Fitting a helical minibinder to a GIY-YIG domain

A surface made of β-strands and loops poses a mixed chemical problem. Its nonpolar side chains offer something to bury, but they lie among polar groups that give up water only at a cost. Here the surface belonged to a GIY-YIG domain-containing protein from Gammaproteobacteria, and a 69-residue minibinder faced it with its first and third helices.

Target sequence: MTATPWFLYMVRTATGQLYTGISTDPARRLRQHQGELSGGAKALRGKGPLRLVYQQIMVNRVDASKAEYQLKQLSKAAKEQRISEQ

Starting binder: MTREERERAGVRESNRSLRIFNQALKRGEMSREEFRRRVALLAERMRRLGLPKLARQVRIAGAKLEARN

In silico complex, binder last:
């Protein structure tokens, strides 16, 4: 059995706001957030078009959750810097 | 090396390599064809190391990076 990597990701809304999340499949998760599939975050409803602007492979869910918490603590400017460095 | 250690090393290598490839693509130092080839080679390397789901995620991440450029 091989490990299932988790992703840390950020989505940018139409107005430029950033949403941070974790997922095993950010592309599918984005489709959910866009309303193309069920289950998207209520906070992102009606905020489209949405863009996936950051993606990092994580070893497992625990590491992804820790990284998500840390990323959410950053200012918008610091998050934008991380995005630009990709 | 334990399974967990191998996974962590593979993830670190993959994230670093993808960043390098993406930066080269953005600066015009690598063609889109070469970028795709480099991503495919990285994914195959992860598969050969016994990390096929990481290999798939490398391909997904690479495709998304290319689409953003």
């Amino acid at each position: 059995m091989t490990a299932t990597p988790w992703f840390l990701y950020m989505v940018r809304t139409a107005t430029g706001q950033l949403y941070t999340g974790i997922s095993t499949d950010p592309a599918r998760r984005l489709r959910q957030h866009q309303g193309e599939l069920s289950g998207g975050a209520k906070a992102l409803r009606g905020k489209g078009p949405l863009r996936l602007v950051y993606q990092q492979i994580m070893v497992n869910r625990v590491d992804a959750s820790k990284a998500e918490y840390q990323l959410k603590q950053l200012s918008k400017a610091a998050k934008e810097q991380r995005i630009s460095e990709q | 090396m334990t399974r967990e250690e191998r996974e962590r090393a593979g993830v670190r290598e993959s994230n670093r390599s993808l960043r390098i490839f993406n930066q080269a693509l953005k600066r015009g130092e690598m063609s889109r064809e070469e970028f795709r080839r480099r991503v495919a080679l990285l994914a195959e390397r992860m598969r050969r190391l016994g990390l096929p789901k990481l290999a798939r995620q490398v391909r997904i991440a690479g495709a998304k990076l290319e689409a953003r450029n």

All structures, and the effect of every mutation, were computational predictions rather than measurements. Each candidate carried a mutation made in the best binder so far, called the baseline, and was compared with it.

1. N15H replaced a helix 1 asparagine that lay against target I57 and hydrogen-bonded to its backbone. The candidate ranked far worse than the starting design. No reliable bound arrangement emerged, but the imidazole ring may have been unable to reproduce the hydrogen-bond geometry of the smaller amide.

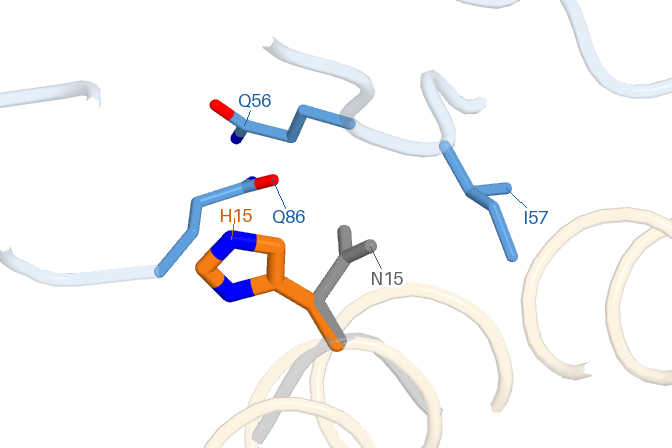
N15H laid onto the baseline pose, with the old side chain in gray, the new one in orange and target Q56, I57 and Q86 in blue. The close-ups each come from a single predicted structure, whose polar contacts are dashed; the text follows the consensus of the predictions, so the two can differ.

2. Farther along helix 1, Q23M removed an amide that bonded to the backbone of target E85. The ranking was essentially unchanged, and the baseline was kept. Methionine only grazed target E85 and Q86, suggesting that the original bond near the target's C-terminus contributed little.

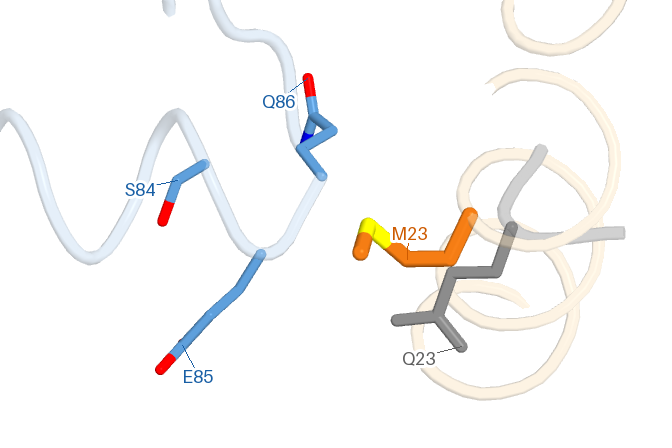
Q23M beside target S84, E85 and Q86.

3. N15L exchanged the asparagine bonded to the backbone of target I57 for a nonpolar residue of similar size. The calculation strongly disfavored it, and the binder could not be placed with confidence. Leucine has no side-chain donor or acceptor, so it probably left a target backbone group without a partner.

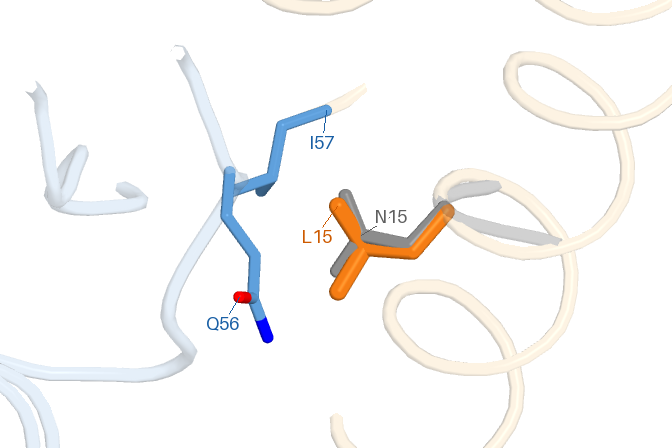
N15L superimposed on the baseline pose, near target Q56 and I57.

4. R8L altered a helix 1 arginine that rested on target V59 and formed a salt bridge with target D63. This candidate was expected to be a much weaker binder. Its position on the target was uncertain, but loss of the charge pair was a likely cause, since leucine could mimic only the nonpolar part of arginine.

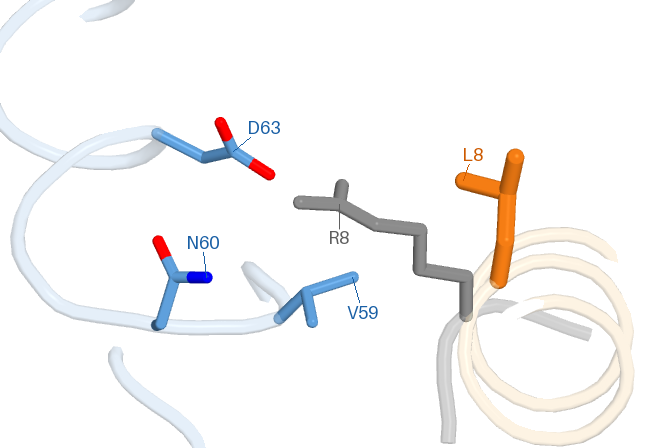
R8L with target V59, N60 and D63.

5. V11M lengthened a helix 1 side chain nestled against target I57, M58 and V59. It underperformed in silico by a wide margin and gave no dependable model of the complex. A space suited to compact, branched valine may have had no room for methionine.

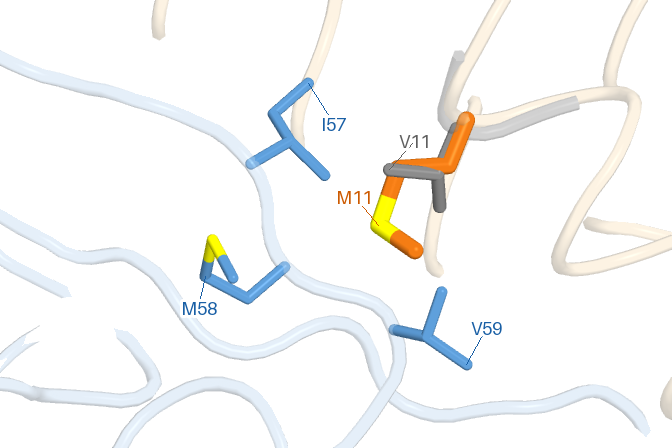
V11M overlaid on the baseline pose, with target I57, M58 and V59.

6. N22S shortened the helix 1 residue that hydrogen-bonded to the backbone of target Q86. The candidate ranked level with the baseline and was not retained. Serine scarcely reached Q86, while binder Q23 gained a bond to the backbone of target S84. Either the lost bond mattered little or the new one made up for it.

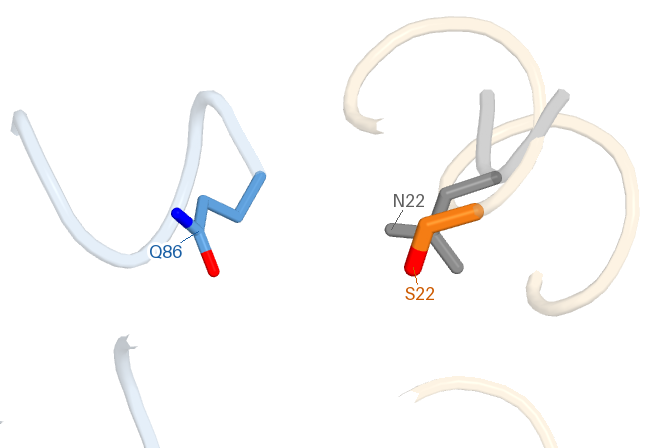
N22S next to target Q86.

7. In helix 3, K64S replaced a lysine lying against target A27 and L52. The candidate far outperformed the starting design in silico and became the baseline. Serine hydrogen-bonded to target Q55, and binder R68 gave up its bond to target Q86 while settling against target L52 and bonding to its backbone. Removing a long, charged side chain may have let this end of the helix sit better against the strands, although that effect could not be separated from serine's own bond.

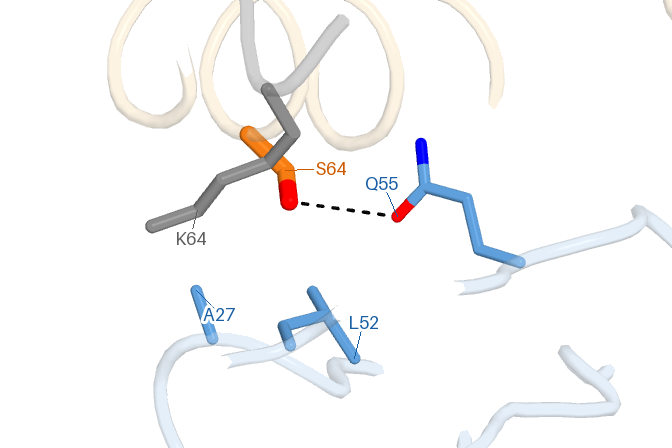
K64S with target A27, L52 and Q55.

8. S14Y put an aromatic ring on helix 1, where serine had only brushed target I57. It ranked far worse than the K64S baseline. Tyrosine did lie against I57, but binder N15 lost its packing there, binder I60 lost contact with target F7, and the bond from binder S64 to target Q55 disappeared. The ring apparently made its contact by unsettling both helices.

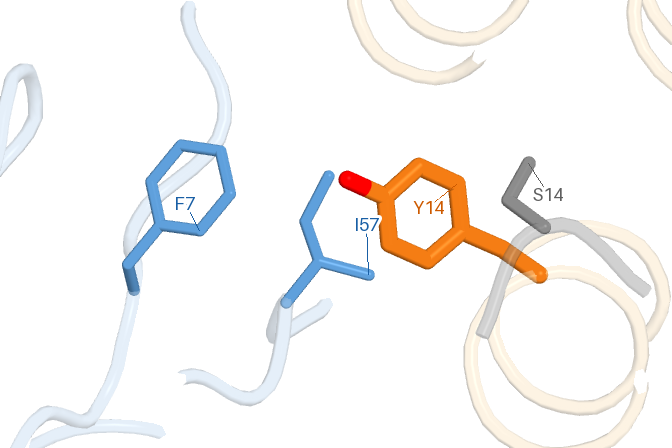
S14Y near target F7 and I57.

9. Q57L changed a helix 3 glutamine that touched target P5 and F7 and bonded to the backbones of target P5 and T24. The calculation favored the mutation, and it joined K64S in the baseline. Leucine nestled among target P5, W6, F7 and I57. Binder R3 also gained contact with target T2, and binder E7 met target A3 and bonded to its backbone. Covering this nonpolar patch was probably worth more than glutamine's hydrogen bonds.

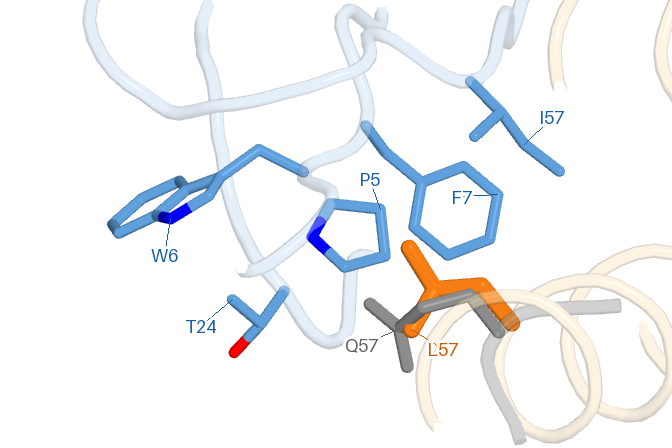
Q57L among target P5, W6, F7, T24 and I57.

10. A61M enlarged a helix 3 alanine that touched target F7 and bonded through its own backbone to target Q55. Predicted binding stayed about the same, so alanine remained. Methionine reached target F7, Q55 and I57, but the added contact may have been offset by the cost of ordering a flexible side chain.

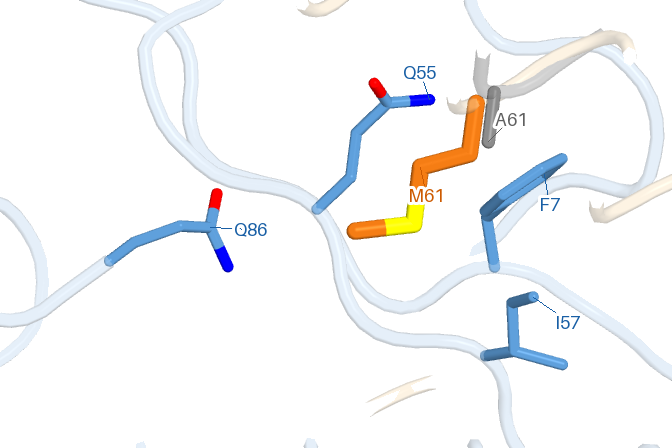
A61M with target F7, Q55, I57 and Q86.

11. E7Y replaced the helix 1 glutamate that touched target A3 and bonded to its backbone. This candidate was expected to be a weaker binder. Tyrosine spread across target A3, P5 and V59 and bonded to the V59 backbone, while binder L65 gained contact with target Q55. However, binder R8 lost its salt bridge to target D63, binder V11 left target M58, and binder I60 shifted from target F7 to P26. The losses seemingly outweighed the gains.

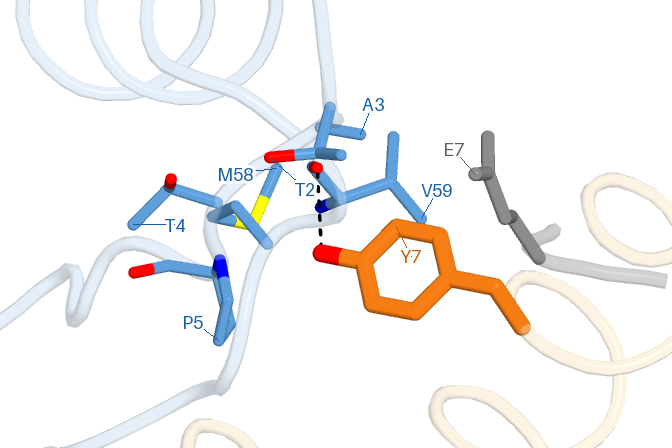
E7Y beside target A3, P5, M58 and V59.

12. I60M exchanged a branched helix 3 residue resting on target F7 for an unbranched one. The candidate ranked better and became the baseline, with K64S and Q57L carried along. Methionine kept the F7 contact and extended to target D25, so its reach and flexibility plausibly let it follow the surface more closely.

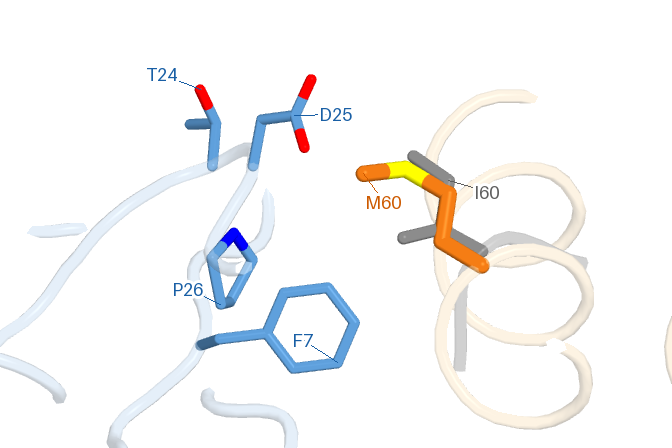
I60M with target F7, T24, D25 and P26.

13. N22H substituted an imidazole for the helix 1 amide bonded to the backbone of target Q86. The calculation showed no clear preference, and the baseline stood. Histidine preserved the bond and binder Q23 gained one to the same target residue's backbone, while binder R19 lost contact with it. As with serine, the position appeared tolerant.

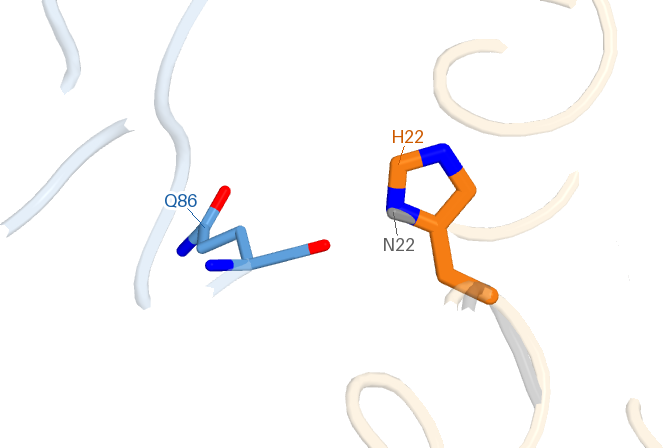
N22H alongside target Q86.

14. M60H placed a polar ring where the helix 3 methionine touched target F7 and D25. It underperformed sharply in silico. Histidine contacted target F7, P26 and A27 but no longer D25. Binder L65 met target Q55, and binder R68 bonded to target Q86 as binder R19 withdrew from it. These contacts did not readily explain so large a drop, though histidine may have been costlier to bury beside F7 than isoleucine or methionine.

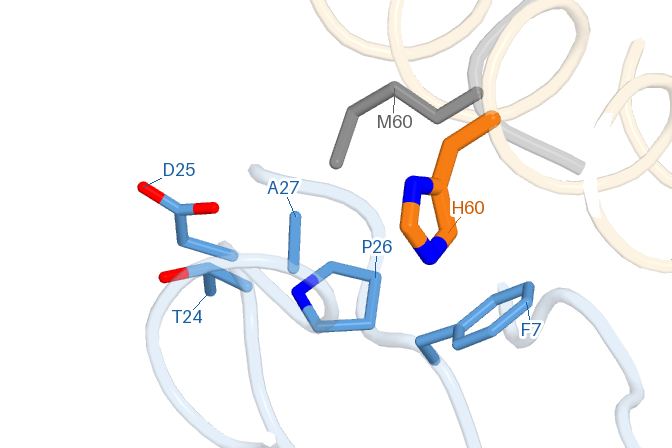
M60H near target F7, D25, P26 and A27.

15. N15M introduced a flexible thioether in place of the helix 1 amide bonded to the backbone of target I57. The candidate was heavily disfavored by the calculation and had no trustworthy docked structure. Histidine, leucine and methionine had now fared alike, suggesting that this position depended on both the compact shape and the hydrogen bonding of asparagine.

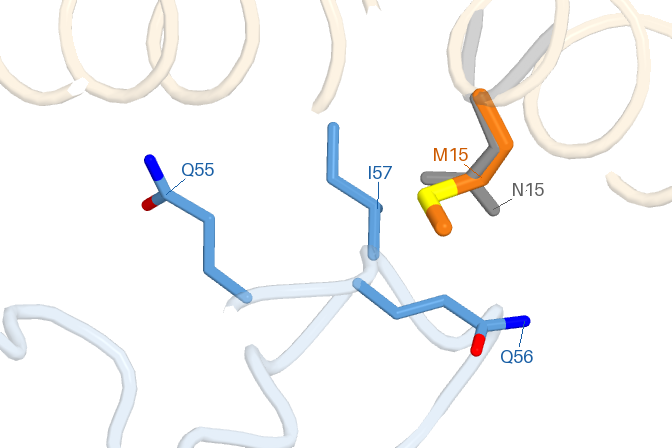
N15M laid onto the baseline pose, beside target Q55, Q56 and I57.

16. E7R reversed the charge of the helix 1 glutamate that lay against target A3 and bonded to its backbone. It ranked on a par with the baseline and was not adopted. Arginine still touched A3 but lacked the hydrogen bond. Neither that bond nor the negative charge seemed essential, so tyrosine's penalty more likely arose from the rearrangements around its ring.

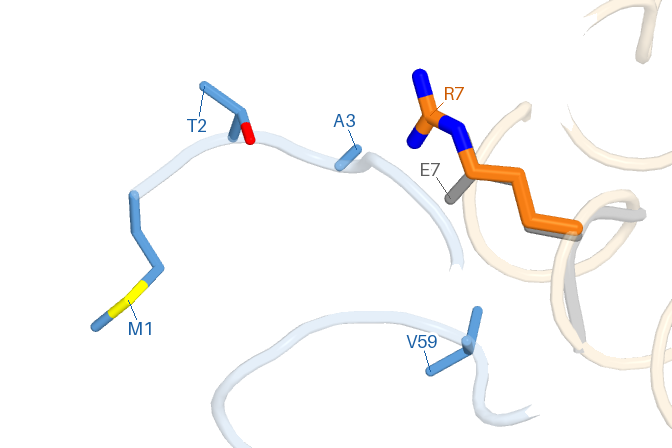
E7R with target M1, T2, A3 and V59.

The best design combined Q57L/I60M/K64S. It ranked far better than the starting binder, and its interface was predicted with confidence.

Final binder: MTREERERAGVRESNRSLRIFNQALKRGEMSREEFRRRVALLAERMRRLGLPKLARLVRMAGASLEARN

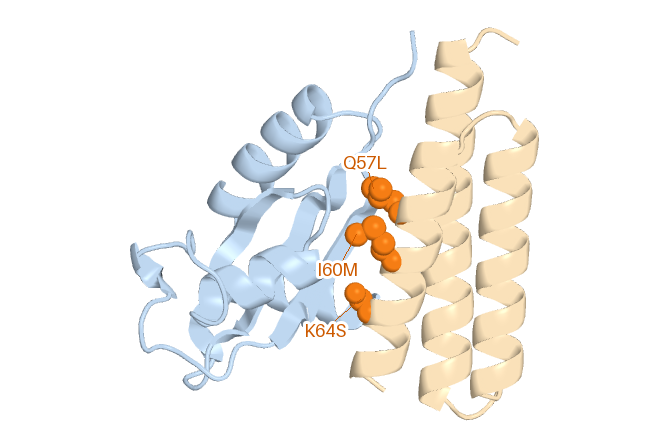
The final complex, with the target in pale blue, the binder in pale orange and the side chains that differ from the start as orange spheres.

For this target, the predictions favored a binder whose first helix closely matched the stretch from target I57 to D63. That meant an asparagine at binder position 15 to bond to the I57 backbone, a compact valine at 11 against target I57, M58 and V59, and an arginine at 8 to pair with target D63. On helix 3, they favored nonpolar side chains around target F7, with leucine at binder position 57 and methionine at 60, while alanine sufficed at 61. Serine was strongly preferred to lysine at binder position 64, perhaps mainly for its small size, since its bond to target Q55 was not among the final model's contacts.

Binder positions 22 and 23 tolerated the substitutions tried, and position 7 accepted either charge. The changes to avoid, by these predictions, were replacing binder R8, V11 or N15, putting histidine at 60, and adding tyrosine at 7 or 14, where new local contacts came with the loss of established ones elsewhere.